# Changes to an antibody Fv against a Treponema phagedenis helix-turn-helix protein

The target was a DNA-binding helix-turn-helix protein from Treponema phagedenis.

Target (residues unprefixed): MSDEFYNFSEILAKNLKRLRRRENISQMELALRANLSTTFINSIENQQRWVSPSTLSKLAKSLQAYPHELFLSDDAPQNTFTGNSEHQHMITELRDILEKYT

Starting Fv (heavy chain H:, light chain L:, each numbered sequentially): VH: QVQLVQSGAEVKKPGSSVKVSCKTSGGTFSSYPINWVRQAPGQGPEWMGRVNAFWDIINYAQKFQGRITITADKSTSTAYMELSSLTSEDTAIYYCARQGPYGYVTGLYYWGQGTLVTVSS VL: QSVLTQPPSASGTPGQRVTISCSGSSSNIGSRYVNWYQHLPGTAPKLLMSSNDERASGVPARFSGSKSGTSASLAISGLRSEDEADYYCASNDSSLDGGVFGGGTKLTVL

Modelled complex:
Amino acid sequence: MSDEFYNFSEILAKNLKRLRRRENISQMELALRANLSTTFINSIENQQRWVSPSTLSKLAKSLQAYPHELFLSDDAPQNTFTGNSEHQHMITELRDILEKYT
Amino acid sequence: QVQLVQSGAEVKKPGSSVKVSCKTSGGTFSSYPINWVRQAPGQGPEWMGRVNAFWDIINYAQKFQGRITITADKSTSTAYMELSSLTSEDTAIYYCARQGPYGYVTGLYYWGQGTLVTVSS
Amino acid sequence: QSVLTQPPSASGTPGQRVTISCSGSSSNIGSRYVNWYQHLPGTAPKLLMSSNDERASGVPARFSGSKSGTSASLAISGLRSEDEADYYCASNDSSLDGGVFGGGTKLTVL
Repeated sequence: MSDEFYNFSEILAKNLKRLRRRENISQMELALRANLSTTFINSIENQQRWVSPSTLSKLAKSLQAYPHELFLSDDAPQNTFTGNSEHQHMITELRDILEKYT
Repeated sequence: QVQLVQSGAEVKKPGSSVKVSCKTSGGTFSSYPINWVRQAPGQGPEWMGRVNAFWDIINYAQKFQGRITITADKSTSTAYMELSSLTSEDTAIYYCARQGPYGYVTGLYYWGQGTLVTVSS
Repeated sequence: QSVLTQPPSASGTPGQRVTISCSGSSSNIGSRYVNWYQHLPGTAPKLLMSSNDERASGVPARFSGSKSGTSASLAISGLRSEDEADYYCASNDSSLDGGVFGGGTKLTVL
């Protein structure tokens, strides 16, 4: 079992699904917005096709996302905890202190 | 920390217009659509539309098409919603709202404090 | 006249489990994610559940969501007095091309 750290097809596929979920639309709706076929969107999400720079721009616009959001890394997903409870307690305590004096 | 701050309450006469502002602070304004949702007394919320200032995309709910204008000013990080031809049925609290920074959370995470608009004769 | 249908009220006693239903159609709940909002008087709505069954940040585990067919359900176990609020389901509708909400359920904790 080995992982490719720079599998851009997998990264794009995961982010396309994520952003389509955030926009709460089907592959067909995304395809319509982007003037692409539903089959083409499905192929990207199944890592069967890569895309041109113009296609990336169409996808980002259709998803109403910054272009870089198509390539967010799994290494630090936004809902991933930063590691330990001490860190979280410290952040919470600092936040409470700042709110008290501001 | 993202905050959405709305303009103050308004009292309007039937047939007039209202324009509510929503200023974003503490976060990125332009890439996340600012949504407008209202809630009349005794009723559920209604989505009215949204604006994406980065792509210059505006979407309106069909119910309000023709009466609503949503705009954005990137220089002040402020979105505006204007509703015309007001009737008493437009009396409601008007909210601006935005999705969260995390791409895995659907729905509207950040909300303005609300703007009460009262339409009375 | 809300697009999604919810019972107007629900009630329970502290410690009990209560469920709130939300009924839609194939153009919304049947094909789209459902979100839930908690609304306390005098405040803005608060996102409670995301993507059918995912709790928003800071929401206790006693809140859970599910979806089956064209219906969704919010469950609150271990009911507490602070859970007394209005609850709204929401989704996206392909026919209306936009967001849709339920009429709301007022939850009373007895």

All structures and binding outcomes described here were computed, and none was measured in an assay.

Trial 1. With the starting design as the reference, H:p.Phe54Leu and H:p.Tyr104Arg together greatly lowered predicted affinity. H:Phe54 had packed against Tyr66 and Pro67, and H:Tyr104 against Arg18. The variant could not be placed reliably on the target. Loss of aromatic surface and repulsion from Arg18 were both possible causes.

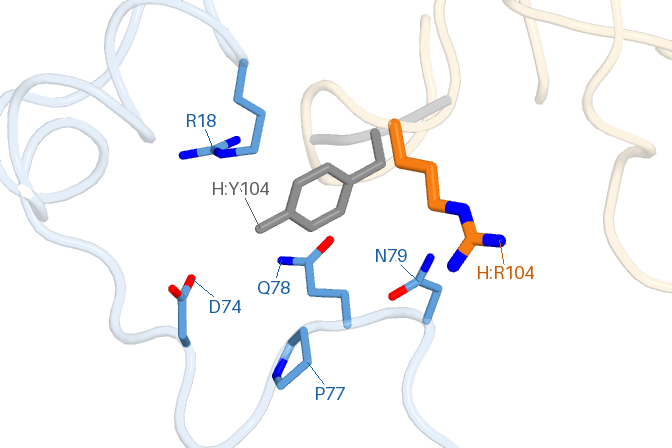
H:p.Tyr104Arg laid onto the reference pose, with the old side chain gray, the new one orange and target residues, including Arg18 and Asp74, blue. Each close-up shows one of several predicted models, with close polar atoms joined by dashes; the discussion ignores those that don't recur across predictions.

Trial 2. After H:p.Phe54Trp, H:p.Ile58Thr, L:p.Arg32Asn and L:p.Tyr33Gly, the modelled interface was plausibly far less stable. L:Arg32 had formed a salt bridge with Glu29, and L:Tyr33 had rested against Arg21 and Asn24, whereas H:Ile58 had made no consistent contact. No dependable pose emerged. Removing the light-chain charge and ring, or enlarging H:Phe54, may have been responsible.

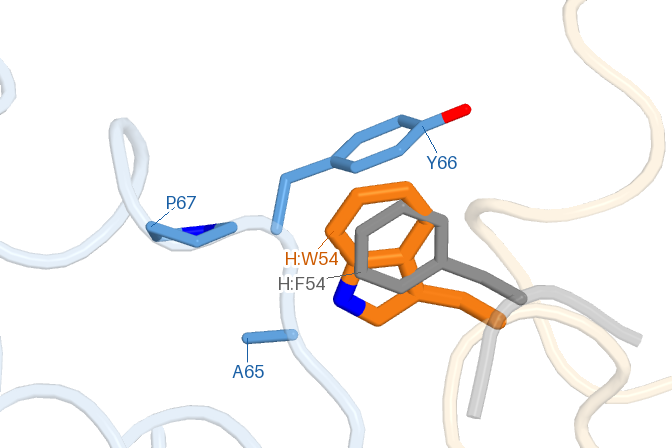
H:p.Phe54Trp on the reference pose, beside Ala65, Tyr66 and Pro67.

Trial 3. H:p.Ser31Gly was expected to improve binding. In CDR-H1, the serine had leaned against Tyr66, while the glycine hydrogen-bonded to it through the backbone. Removing the side chain probably let the main chain approach the tyrosine more favorably. This variant became the reference.

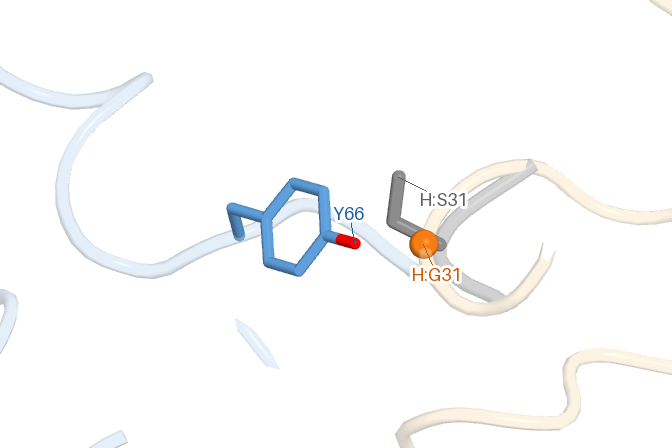
H:p.Ser31Gly beside Tyr66.

Trial 4. Relative to the reference, H:p.Gly31Lys with L:p.Ser51Tyr lowered predicted affinity. Both positions exchanged a hydrogen bond for packing, against Tyr66 and Arg21 respectively. The pose moved, and H:Thr28 and H:Ser30 lost contact with Tyr66. New contacts with Arg95 and a salt bridge from H:Arg98 to Glu99 apparently did not compensate.

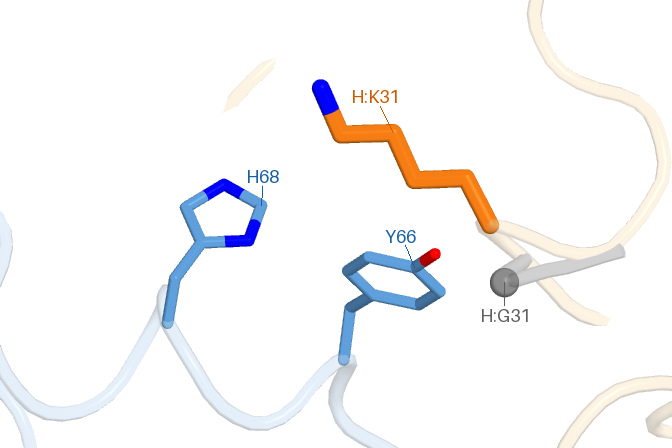
H:p.Gly31Lys near Tyr66 and His68, with the reference laid onto the new pose.

Trial 5. After L:p.Glu54Asp, the modelled interface was plausibly about as stable as before. The CDR-L2 glutamate had formed a salt bridge with Arg21. The shorter aspartate made no consistent contact, and the pose shifted. The bridge therefore seemed to contribute little, and the reference was kept.

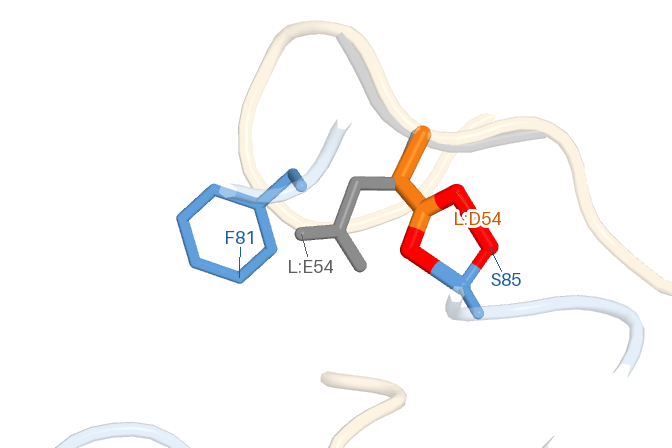
L:p.Glu54Asp with Phe81 and Ser85, the reference laid onto the new pose.

Trial 6. L:p.Arg32Asp with L:p.Tyr33Arg was expected to weaken binding greatly. Both original CDR-L1 residues had hydrogen-bonded to Asn24, and the variant had no reliable pose. Repulsion was a reasonable explanation, since an acid replaced the partner of Glu29 and a positive charge replaced the ring beside Arg21.

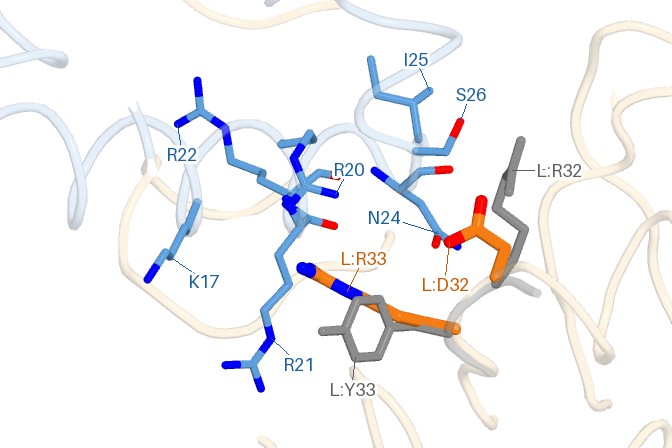
L:p.Arg32Asp and L:p.Tyr33Arg on the reference pose, near Arg21, Asn24 and Ile25.

Trial 7. With the reference as the baseline, H:p.Gly31Ser and L:p.Tyr33Asp lowered computed affinity. The serine gave up the backbone hydrogen bond to Tyr66 for packing. L:Asp33 kept its backbone bond to Asn24 and traded ring packing for a salt bridge with Arg21, while L:Glu54 lost its own bridge as the pose moved. Undoing trial 3 could have explained the decline, so the aspartate's effect remained uncertain.

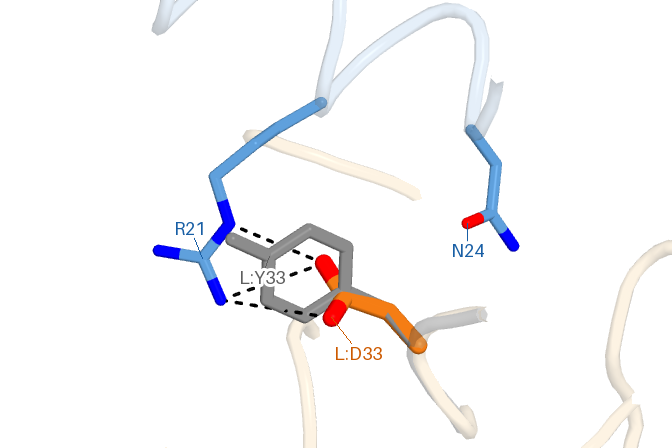
L:p.Tyr33Asp beside Arg21 and Asn24, with the reference laid onto the new pose.

Trial 8. After H:p.Phe54Arg and L:p.Ser51Ile, the predicted interface was plausibly much less stable. A flexible, charged side chain replaced the ring against Tyr66 and Pro67, and isoleucine lacked the hydroxyl suited to bonding with Arg21. Either loss could have mattered, but the pose was too uncertain to show new contacts.

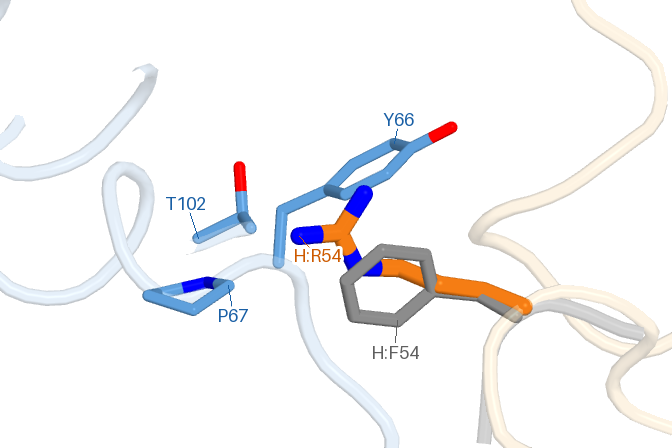
H:p.Phe54Arg on the reference pose, near Tyr66, Pro67 and Thr102.

Trial 9. H:p.Phe54Val, H:p.Ile57Val, H:p.Asn59Leu and L:p.Tyr33Phe were together expected to weaken binding severely. H:Ile57 had lain against Lys61 and Gln64, and H:Asn59 had hydrogen-bonded to Gln64. No trustworthy pose was obtained. Shrinking two hydrophobic residues and removing an amide may have undermined CDR-H2, although loss of the L:Tyr33 hydroxyl could also have contributed.

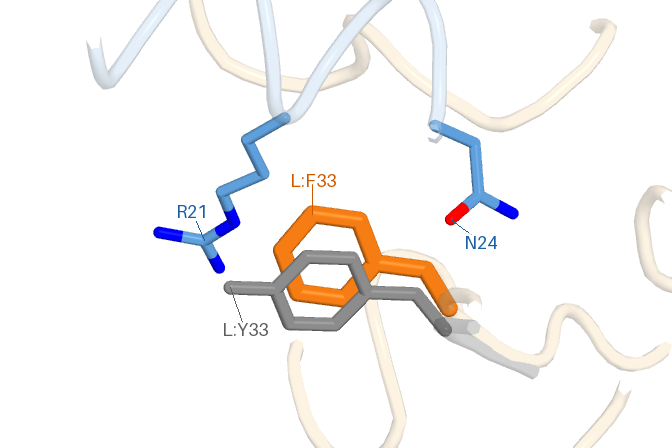
L:p.Tyr33Phe on the reference pose, beside Arg21 and Asn24.

Trial 10. Against the reference, H:p.Arg50Leu with H:p.Gln99Glu sharply lowered predicted affinity. H:Arg50 had formed a salt bridge with Glu23, despite lying near Arg33, and H:Gln99 had packed against Arg22. A glutamate might have paired with Arg22, but the variant could not be positioned with confidence. Losing the bridge while adding negative charge may have disfavored the approach to Glu23.

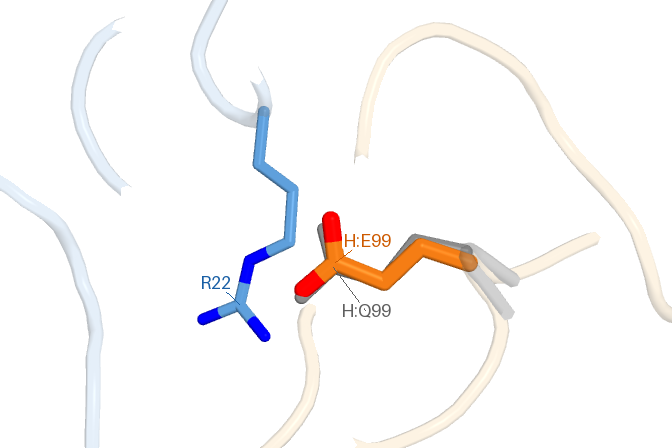
H:p.Gln99Glu on the reference pose, beside Arg22.

Trial 11. Following H:p.Asn52Leu, H:p.Tyr102Arg, H:p.Gly103Ser and H:p.Thr106Val, the modelled interface was plausibly far less stable. H:Asn52 had hydrogen-bonded to both the backbone and side chain of Gln64. In CDR-H3, H:Tyr102 had contacted Arg18 and Leu72, H:Gly103 had grazed Arg18 and Arg22, and H:Thr106 had rested on Arg21. The new pose was unreliable, perhaps because leucine could not replace the amide's bonds or because arginine faced an already basic surface.

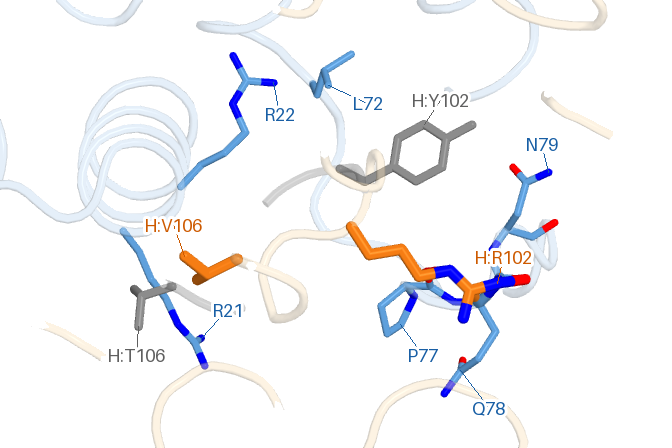
H:p.Tyr102Arg and H:p.Thr106Val with Arg21, Arg22, Leu72 and Gln78.

Trial 12. H:p.Gly31Leu, H:p.Ile57Arg, L:p.Tyr33Asn and L:p.Asn92Asp were expected to weaken binding greatly. The original residues had engaged Tyr66, Lys61, Gln64, Arg21 and Asn24, with L:Asn92 hydrogen-bonding to the Asn24 backbone. No credible pose remained. Disturbing several patches at once, including adding positive charge near Lys61, was a likely cause.

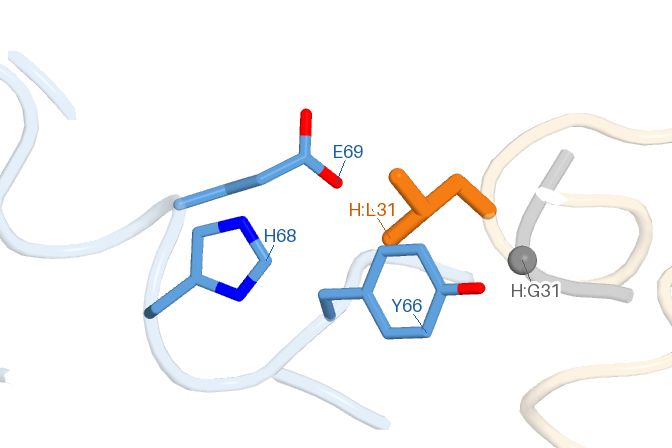
H:p.Gly31Leu on the reference pose, near Tyr66, His68 and Glu69.

Trial 13. With the reference as the baseline, H:p.Gln99His and L:p.Asp97Tyr raised predicted affinity. The histidine preserved packing against Arg22 and added a hydrogen bond to it. L:Asp97 had sat near the like-charged Glu29, whereas the neutral tyrosine made no consistent contact. The gain may have come from the new bond, relief of repulsion, or both. This variant became the reference.

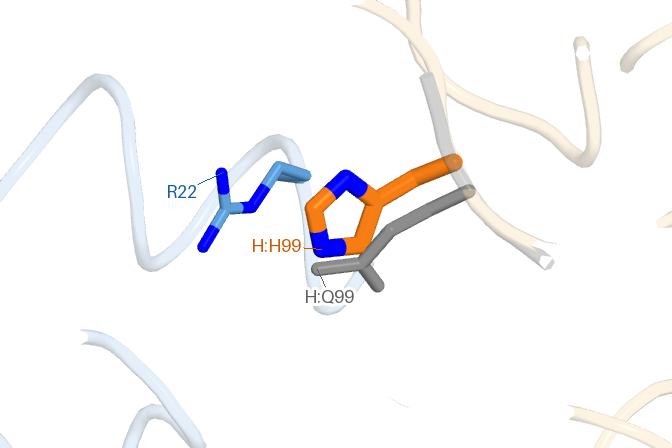
H:p.Gln99His beside Arg22.

Trial 14. After H:p.Gly103Tyr, H:p.Thr106Val, L:p.Arg32Lys and L:p.Ser95Gly, the computed interface was plausibly more stable. H:Tyr103 reached Thr80, where glycine had only brushed Arg18, and H:Val106 maintained packing against Arg21. L:Lys32 kept the Glu29 salt bridge but lost the Asn24 hydrogen bond and the Ile25 contact. Unlike the serine, L:Gly95 bonded through its backbone to Glu29 and Arg33. As the pose shifted, H:Val105 met Arg18, L:Tyr97 met Arg33, and H:Pro33 left Gln64. Broader contact by both CDR3 loops probably helped, though no change was isolated. All four were carried into the reference.

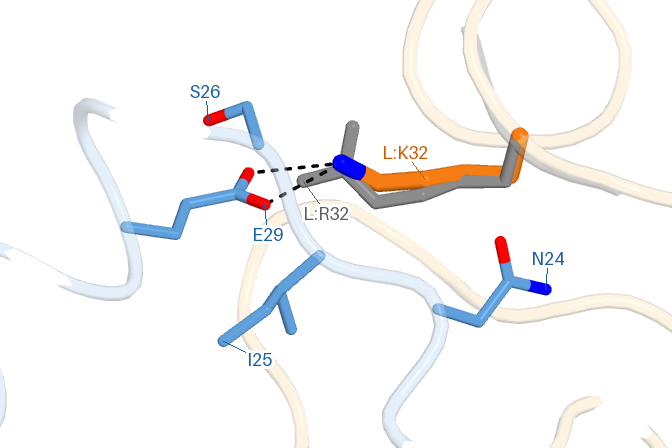
L:p.Arg32Lys near Asn24, Ile25 and Glu29, with the earlier binder laid onto the new pose.

Trial 15. H:p.Thr28Gly, H:p.Gly31Leu, H:p.Tyr104Asn and L:p.Ser94Gly were expected to weaken binding. The pose moved, and Tyr66 lost its packing with H:Thr28 and its hydrogen bonds with H:Ser30 and H:Gly31, although H:Leu31 lay against it. H:Asn104 did not retain the tyrosine's contact with Phe81, while L:Gly94, like the serine, only grazed Glu29. The losses at Tyr66 and Phe81 probably explained the decline, and the reference was kept.

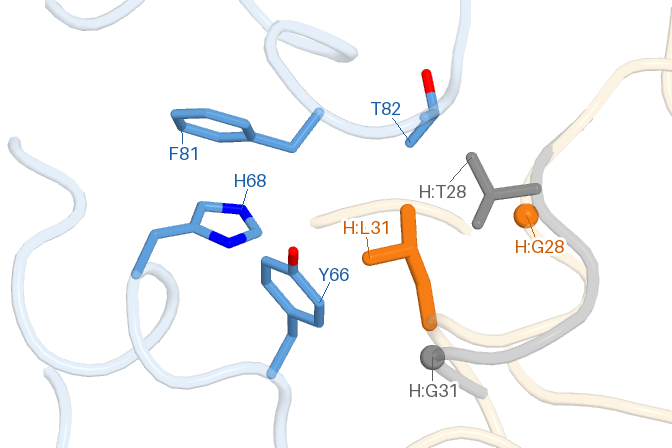
H:p.Gly31Leu and H:p.Thr28Gly with Tyr66, His68 and Phe81, the reference laid onto the new pose.

The best design came from trial 14 and included the changes from trials 3 and 13. It was predicted to bind far better than the starting design, and its interface was modelled with confidence.

Final Fv: VH: QVQLVQSGAEVKKPGSSVKVSCKTSGGTFSGYPINWVRQAPGQGPEWMGRVNAFWDIINYAQKFQGRITITADKSTSTAYMELSSLTSEDTAIYYCARHGPYYYVVGLYYWGQGTLVTVSS VL: QSVLTQPPSASGTPGQRVTISCSGSSSNIGSKYVNWYQHLPGTAPKLLMSSNDERASGVPARFSGSKSGTSASLAISGLRSEDEADYYCASNDSGLYGGVFGGGTKLTVL

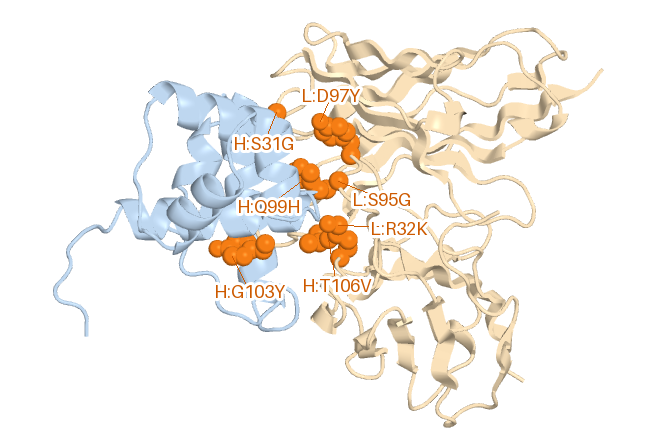
The final complex, with the target pale blue, the binder pale orange and side chains differing from the start as orange spheres.

Around Tyr66 and Gln64, the predictions favored close backbone approach, aromatic packing and amide hydrogen bonds. H:Gly31 was the only improvement isolated by a single change, and every variant with a larger residue there fared worse. H:Thr28 and H:Ser30 also contacted Tyr66, H:Phe54 and H:Trp55 covered Pro67 and its neighbors, and H:Asn52 and H:Asn59 bonded to Gln64.

Along Arg18, Arg21 and Arg22, the predictions favored mostly neutral partners: H:His99, H:Tyr102, H:Val105, H:Val106, L:Tyr33 and L:Ser51. The rings of H:Tyr103 and H:Tyr104 extended the interface to Thr80 and Phe81. Positive charge suited positions with an acidic partner, as in H:Arg50 with Glu23 and L:Lys32 with Glu29. In CDR-L3, the favored design held Asn24 with the L:Asn92 amide and offered the L:Gly95 backbone to Glu29 and Arg33.

The predictions argued against acids near Glu29, added arginines facing the basic patches, and replacement of H:Phe54 or L:Tyr33. Because those changes were always made alongside others, these cautions remained inferences.